# Mutating a nanobody against Down syndrome cell adhesion molecule-like

Target, Down syndrome cell adhesion molecule-like: PDGPPQEVHLEPISSQSIRVTWKAPKKHLQNGIIRGYQIGYREYSTGGNFQFNIISIDTTGDSEVYTLDNLHKFTQYGLVVQACNRAGTGPSSQEIITTTLEDVPSYPPENVQAIATSPESISISWSTLSKEALNGILQGFRVIYWANLMDG

Starting nanobody (both chains are numbered sequentially): QVQLVESGGGLVQAGGSLRLSCAASGRTSGLNITGWFRQAQGKEREFVATIFWFDGSTYYTNSVKGRFTISRDDATNTVYLQMNSLKPEDTAIYYCAAALSIILDQYDEPSAYDYWGQGTQVTVSS

Predicted starting complex, target first:
Amino acid sequence: PDGPPQEVHLEPISSQSIRVTWKAPKKHLQNGIIRGYQIGYREYSTGGNFQFNIISIDTTGDSEVYTLDNLHKFTQYGLVVQACNRAGTGPSSQEIITTTLEDVPSYPPENVQAIATSPESISISWSTLSKEALNGILQGFRVIYWANLMDG
Amino acid sequence: QVQLVESGGGLVQAGGSLRLSCAASGRTSGLNITGWFRQAQGKEREFVATIFWFDGSTYYTNSVKGRFTISRDDATNTVYLQMNSLKPEDTAIYYCAAALSIILDQYDEPSAYDYWGQGTQVTVSS
């Protein structure tokens, strides 16, 4: 094809998946029967190479949907789509970006310490989470405690 | 489905200040970008400012740089436009717009945004 897929849109549907929708290239730029698509994606902040998933189609309409899964949580991705005919793969759509949804942090805070500072007080400290463990925007911490009155 | 509601518009004298708010509701966790456009009477809708949710990056049209500041509050899913040193030329209906995905080079085009608010009038008297 001589033209890219049109109207590419992304919808993050979970912390690890993005729904991709698009339309076929303009008919006069298809140069044959569209037989499939390639979806290229990359973590946008790293600027690395695209990784491609190949999608074969039979005789569908000109609107397509695909769910890209197994992605990193709360991570910005750039995506492109290319149409394929018998002669090969056409040009990429413009790179479009979105971010997978937030999720619970992957790891607890590290280096949790509790030090008795008086008969009636405890000082608690911890290290904050790494960026890879946050999976979202840090809102705070919850400290949960209870008394164990066991004497046995 | 995202709903956007603007507030904070009104009448102000030249040199004055206003702060516009855009509150987002519905499926807001997937928002990627939120920005402001304005439309003066008899003119096309034009870009004012926008902010990306992931890293807080901001972009402004040249005529408002140094006078307007866009900011966000992640806890309330609200975006603000602080407008200082207002001029009569800033008189317009101000619209909030948002998208779940965007082509980065098109952040200043109305067609790149999926959701729009109803608009709030800002009038700057001389």
């Amino acid at each position: 094809p001589d033209g890219p897929p049109q109207e590419v849109h992304l919808e993050p549907i979970s912390s690890q998946s993005i729904r991709v929708t698009w339309k076929a290239p303009k008919k006069h730029l298809q140069n044959g029967i569209i037989r499939g698509y390639q979806i290229g994606y990359r973590e946008y902040s790293t600027g690395g190479n695209f990784q491609f998933n190949i999608i074969s189609i039979d005789t569908t309409g000109d609107s397509e949907v695909y769910t890209l899964d197994n992605l990193h949580k709360f991570t910005q991705y750039g995506l492109v789509v290319q149409a394929c005919n018998r002669a090969g793969t056409g040009p990429s759509s413009q790179e479009i970006i979105t971010t997978t949804l937030e999720d619970v942090p992957s790891y607890p805070p590290e280096n949790v310490q509790a030090i008795a500072t008086s008969p009636e007080s405890i000082s608690i400290s911890w290290s904050t989470l790494s960026k890879e463990a946050l999976n979202g925007i840090l809102q705070g911490f919850r400290v949960i405690y209870w008394a164990n009155l066991m004497d046995g | 489905q995202v709903q956007l509601v603007e507030s904070g518009g009104g009448l102000v004298q030249a040199g004055g200040s206003l702060r516009l708010s855009c509150a987002a509701s519905g499926r807001t966790s997937g928002l990627n970008i939120t920005g402001w456009f304005r439309q003066a009477q008899g003119k096309e809708r034009e870009f004012v400012a926008t902010i990306f949710w992931f890293d807080g990056s901001t972009y402004y049209t040249n005529s408002v740089k140094g006078r307007f500041t866009i900011s966000r509050d992640d806890a309330t899913n609200t975006v603000y436009l602080q407008m200082n040193s207002l001029k009569p030329e800033d008189t317009a209906i101000y619209y909030c717009a948002a998208a779940l995905s965007i082509i980065l080079d098109q952040y200043d085009e109305p067609s790149a945004y999926d959701y729009w608010g109803q608009g709030t009038q800002v009038t700057v008297s001389s």

All structures and changes in binding described here are predictions, not measurements.

## Round 1: I103T

For I103T, the predicted affinity shows a large decline from the starting design. In the binder's CDR3, I103 rests against target Q94 and I96. With threonine, the complex cannot be modelled reliably, perhaps because the shorter side chain covers too little of this patch.

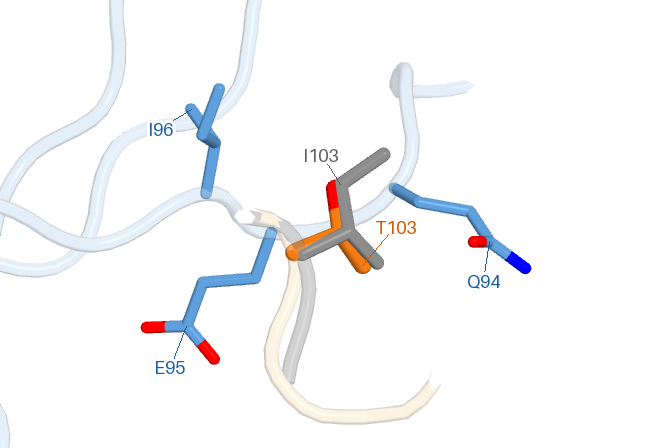
I103T beside target Q94, E95 and I96, with the old side chain gray, the new one orange and target residues blue. Throughout, dashed lines are the polar contacts of just the one model drawn; the text counts only contacts that most of the models share.

## Round 2: S29M+N32W+I103L

With S29M+N32W+I103L, predicted affinity falls sharply. In CDR1, S29 grazes target L101 and N32 hydrogen-bonds to the backbone of target I97. The mutant has no dependable placement. Bulky tryptophan may crowd the site, but its effect cannot be separated from those of M29 and L103.

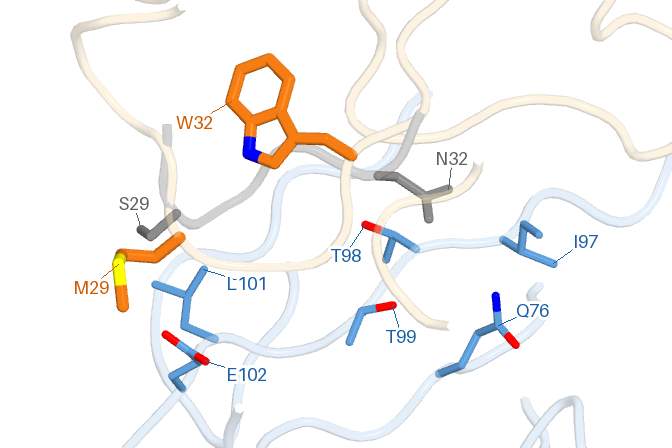
N32W and S29M, laid onto the earlier design's pose, near target I97, T98 and L101.

## Round 3: L100R

The L100R mutant is classified as affinity-reducing in the prediction. CDR3 residue L100 lies against target E11, and its backbone hydrogen-bonds to target T98. Arginine might seem a natural partner for E11, yet the binder's position becomes uncertain. That glutamate already pairs with binder R27, so another positive charge may be unwelcome.

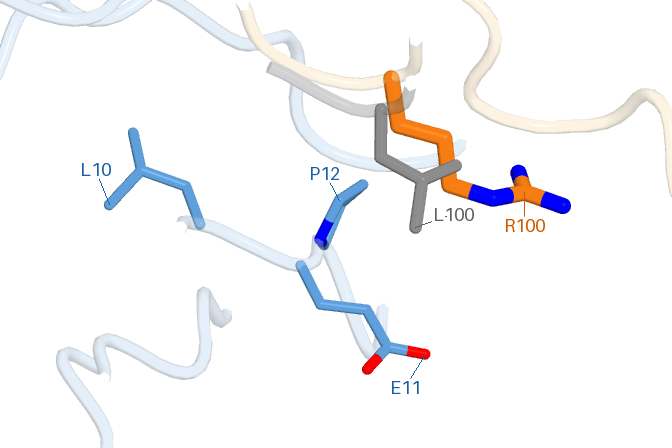
L100R beside target L10, E11 and P12.

## Round 4: I103P

For I103P, the computed call is much worse, and no trustworthy complex emerges. Proline restricts the backbone, which could disturb both the contact with target Q94 and I96 and the backbone hydrogen bond from neighbouring binder I102 to target I97.

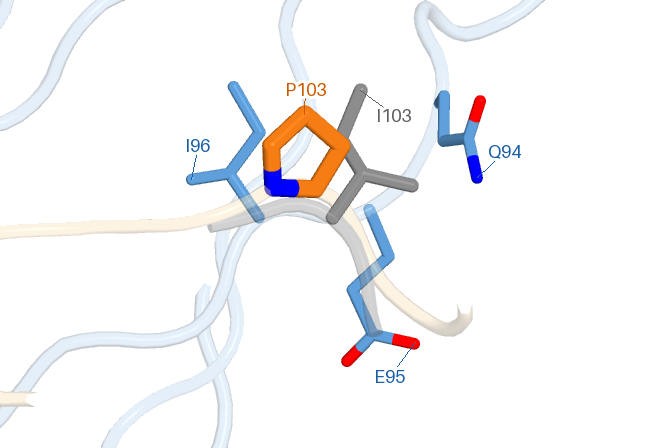
I103P beside target Q94, E95 and I96.

## Round 5: I103E

I103E brings a steep decline in expected affinity, leaving the binding geometry unresolved. Glutamate puts a negative charge where isoleucine meets target Q94 and I96. Partly burying that charge, near target E95, is plausibly costly.

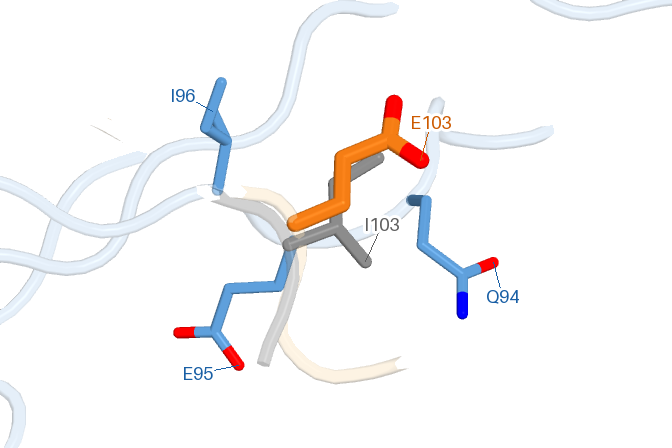
I103E beside target Q94, E95 and I96.

## Round 6: R27H+L100A+L104I

With R27H+L100A+L104I, predicted affinity stays about where it was. H27 gives up the salt bridge to target E11. A100 also loses contact with E11 but keeps the backbone bond to target T98. In CDR3, I104 still meets target Y44 and now reaches I97. Either the gain offsets the losses or the E11 contacts matter little. The mutations are not kept.

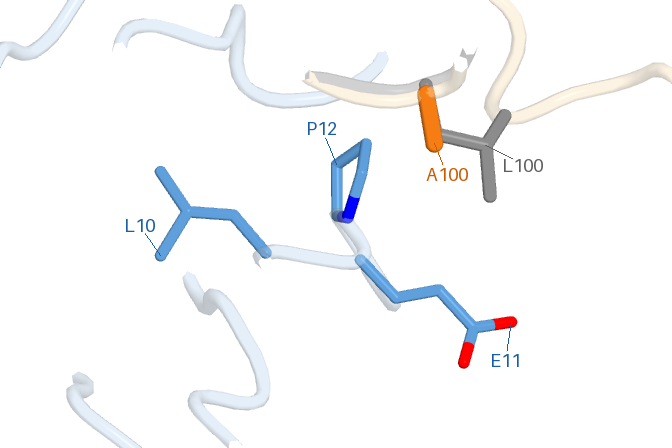
L100A beside target L10, E11 and P12.

## Round 7: F54T

F54T is classified as strongly affinity-reducing in the model. The ring of CDR2 residue F54 lies across target F74, Q76 and T99. The mutant cannot be positioned with confidence, suggesting that threonine surrenders this contact without supplying a substitute.

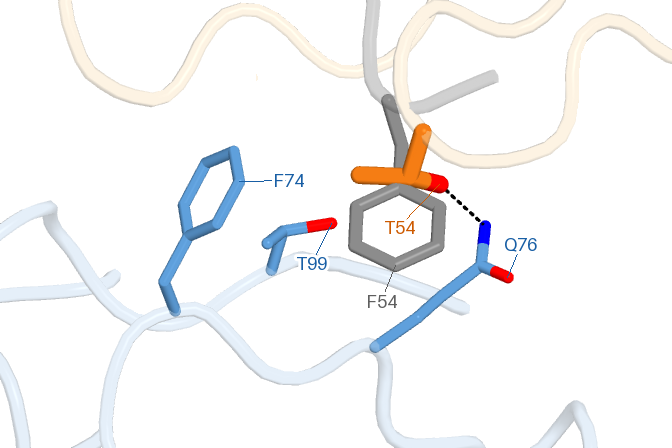
F54T beside target F74, Q76 and T99.

## Round 8: S101Q

For S101Q, the predicted call is much worse. CDR3 residue S101 sits against target L10 and I96 and hydrogen-bonds to the L10 backbone. Glutamine gives no reliable structure of the complex. It can form hydrogen bonds too, but is probably too long for this space.

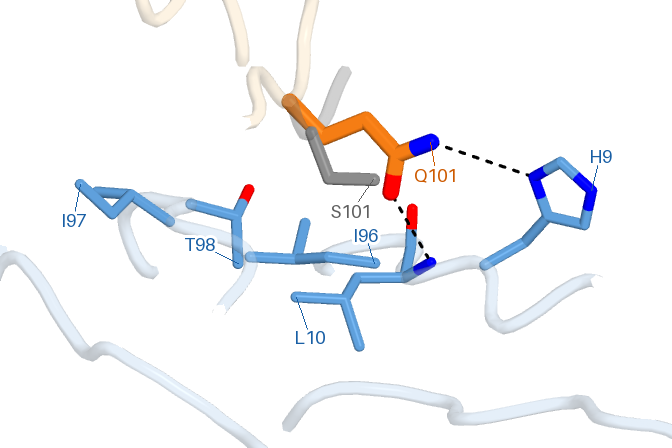
S101Q among target H9, L10, I96, I97 and T98.

## Round 9: Q106R

Q106R makes no clear departure from the working design in predicted affinity. CDR3 residue Q106 hydrogen-bonds to target Q94, whereas arginine only brushes it. The bond appears dispensable, perhaps because water can replace it. The starting sequence remains the working design.

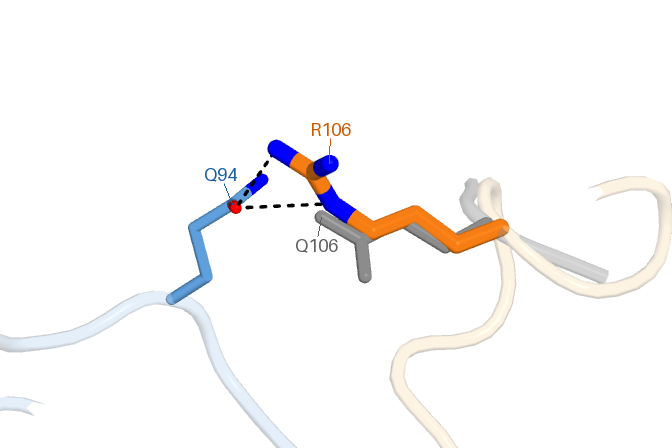
Q106R beside target Q94.

## Round 10: L104V

With L104V, the modelled affinity of the binder for the target rises. Valine keeps leucine's contact with target Y44, and binder F52 now settles against target I97. A smaller side chain that favors an extended backbone may let the binder sit closer. L104V enters the working design.

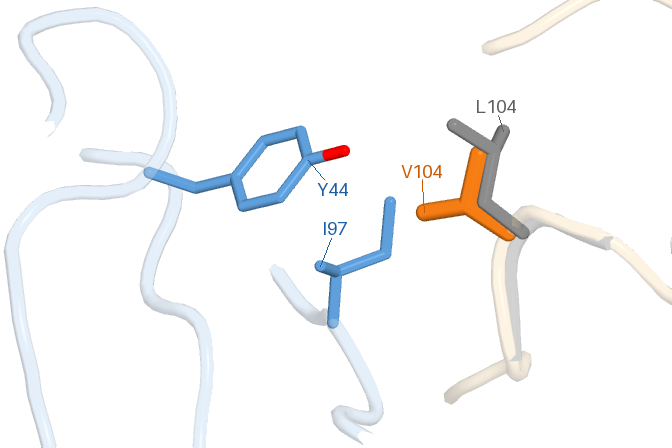
L104V beside target Y44 and I97.

## Round 11: S29E+G30S+I102T

The S29E+G30S+I102T mutant is classified as roughly neutral for predicted affinity. E29 makes fuller contact with target L101, while S30, like glycine, only skims target P12 and L101. T102 loses isoleucine's packing against target I97 but preserves the backbone hydrogen bond, which may be the more important interaction. These mutations are set aside.

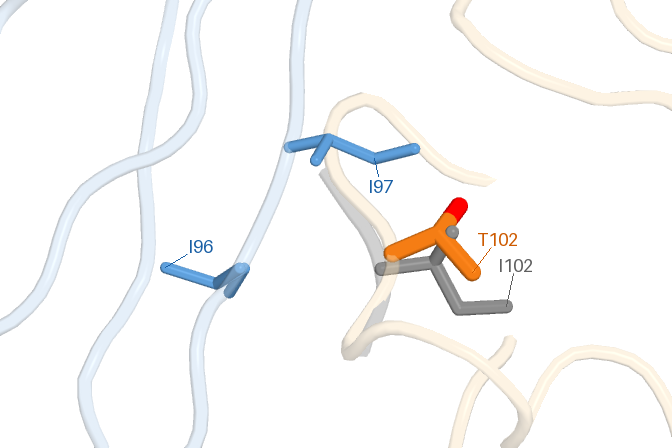
I102T beside target I96 and I97.

## Round 12: S29Q+F54D+L100F

For S29Q+F54D+L100F, the computed call is better. Q29 lies against target L101, which serine hardly reaches. F100 extends the contact with target E11 to P12 and retains the backbone bond to T98. D54 trades the ring's broad contact with target F74, T75, Q76 and T99 for contact and a hydrogen bond with T99, and binder F52 leaves target I97.

Given round 7, this is instructive: position 54 need not be aromatic, at least in this combination. No mutation can be credited alone, and all three join the working design.

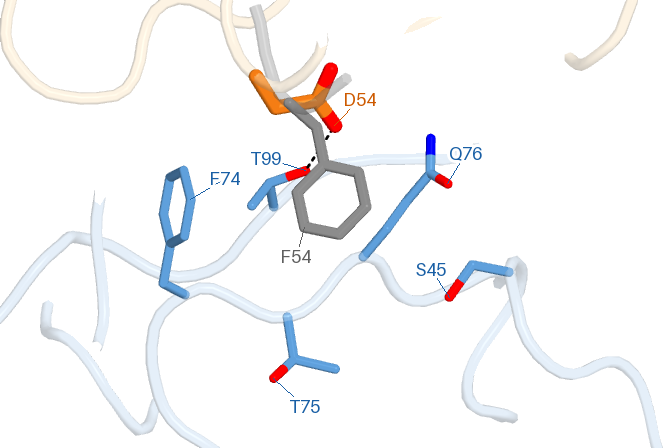
F54D near target F74, T75, Q76 and T99.

## Round 13: D114N

D114N shows a decline from the working design in predicted affinity. In CDR3, asparagine meets target H9 more closely than aspartate does. Binder R27 also reaches target I13, and binder Y115 hydrogen-bonds to target E11. However, binder N32 loses its bond to target I97, and D54 disengages from target T99. The binder seems to shift, gaining contacts at the expense of more valuable ones.

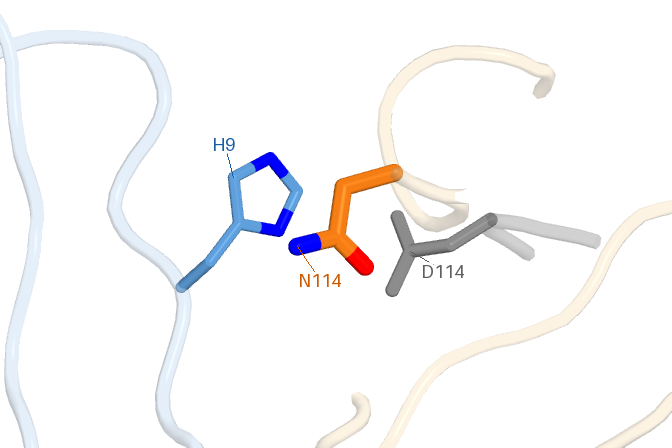
D114N beside target H9.

## Round 14: Q29L+F100Y+V104T

With Q29L+F100Y+V104T, expected affinity falls. L29 still touches target L101, while Y100 keeps its contacts with target E11 and T98 but loses P12. In the working design, V104 meets target Y44 and E95 and pairs with the E95 backbone. T104 retains all this, adding contact with I97 and a side-chain bond to the E95 backbone. The lost P12 contact or the burial of new hydroxyls may be responsible, but the contacts do not settle it.

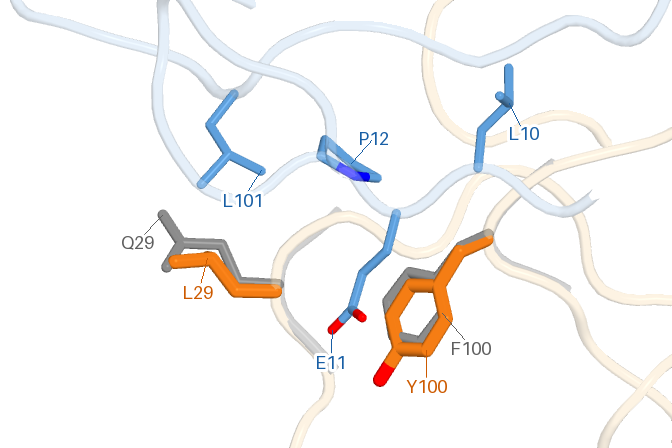
F100Y and Q29L near target E11, P12 and L101.

## Round 15: I103Q

I103Q is classified as about affinity-neutral in the prediction and is not adopted. Glutamine maintains contact with target Q94 and I96, and the backbone of binder V104 gains a hydrogen bond to Q94. Unlike threonine, proline and glutamate, it combines reach with a lack of charge, which may explain the tolerance. The improved working design could also be more forgiving than the starting one.

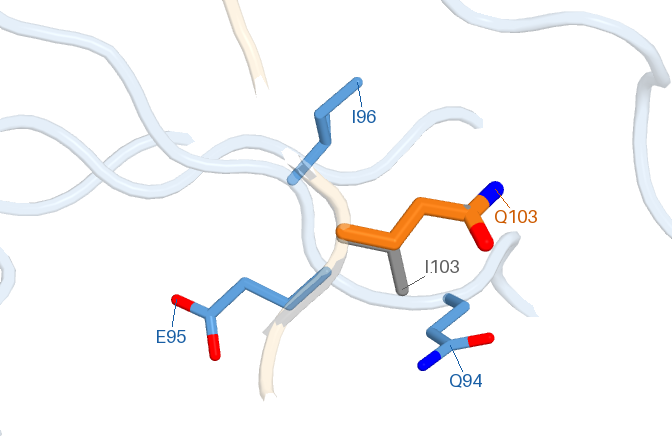
I103Q beside target Q94, E95 and I96.

## Round 16: N32L

For N32L, the modelled call is better. Asparagine's hydrogen bond to the backbone of target I97 gives way to nonpolar contact with the same residue. Leucine is similar in size and probably gains more by shielding I97 from water than the bond provides. N32L is carried forward.

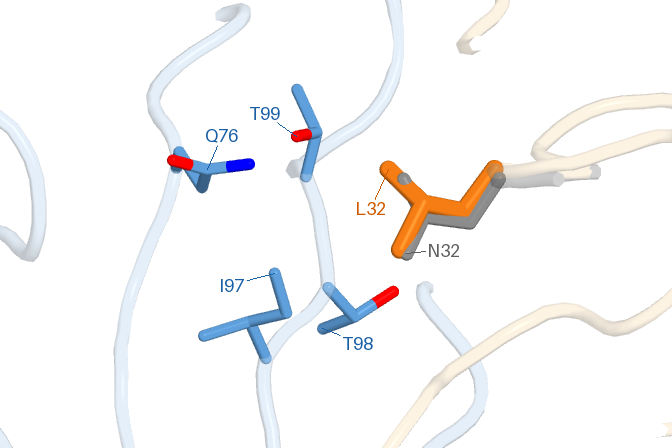
N32L near target Q76, I97, T98 and T99.

## Round 17: Q29R+G30A+D54E

Q29R+G30A+D54E brings a decline in computed affinity. R29 exchanges contact with target L101 for a salt bridge to target E102, and A30 presses against target P12. Binder R27 gains a bond to the P12 backbone, and binder L32 reaches target T98.

In the working design, D54 now touches target F74 and T99 and hydrogen-bonds to Q76 and T99. The longer E54 loses the Q76 bond. That loss, the departure from L101 or reduced flexibility at position 30 may outweigh the gains.

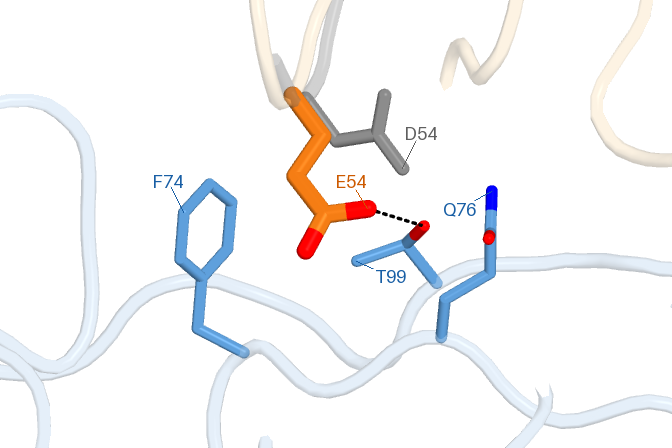
D54E beside target F74, Q76 and T99.

## Round 18: R27L+S101G+I103M

With R27L+S101G+I103M, predicted affinity drops steeply. L27 cannot form the salt bridge to target E11. G101 lacks the hydroxyl that bonds to target L10 and makes only glancing contacts, while M103 keeps target Q94 but loses I96. Since the salt bridge is lost without a net penalty in round 6, the CDR3 mutations are the likelier cause, though neither is tested alone.

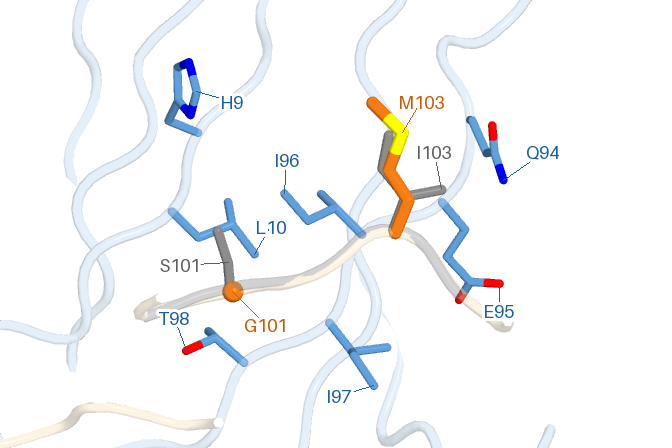
S101G and I103M near target L10, Q94, I96 and I97.

## What the target asks of a binder

The best design is that of round 16, carrying S29Q+N32L+F54D+L100F+L104V. Its interface is modelled with confidence, and its predicted affinity is far better than that of the starting nanobody.

Final sequence: QVQLVESGGGLVQAGGSLRLSCAASGRTQGLLITGWFRQAQGKEREFVATIFWDDGSTYYTNSVKGRFTISRDDATNTVYLQMNSLKPEDTAIYYCAAAFSIIVDQYDEPSAYDYWGQGTQVTVSS

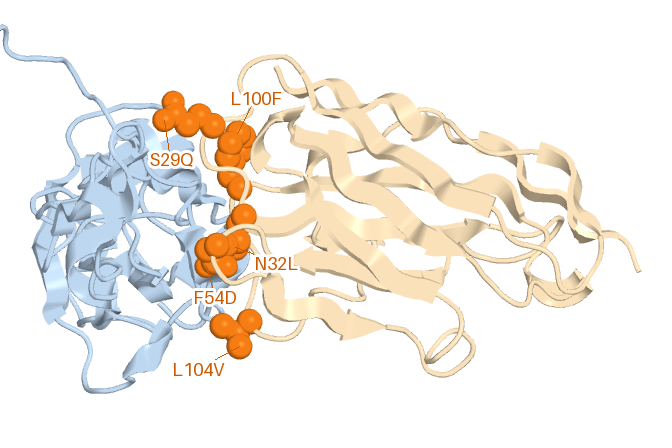
The final complex, with the target pale blue, the binder pale orange and side chains that differ from the start as orange spheres.

Binder residues 100 to 104 carry the core of the interface, their backbone hydrogen-bonding to target T98, I97 and E95. The predictions favor a small hydroxyl-bearing serine at 101 and an uncharged side chain at 103, isoleucine or glutamine, that reaches target Q94 and I96. They also favor compact, nonpolar valine at 104 against target Y44, and leucine at 32 against target I97.

Around this core, the predictions favor three binder residues as a set: Q29 against target L101, F100 over target E11 and P12, and D54 bonded to target Q76 and T99. Binder R27 pairs with target E11 and framework D74 bonds to target Q139, though neither is shown to be essential. Binder positions 102 and 106 appear more tolerant.

The predictions argue against threonine, proline or glutamate at binder position 103, glutamine at 101, arginine at 100, threonine at 54 and asparagine at 114. They also disfavor gaining peripheral contacts at the cost of those with target I97, Q76 and T99.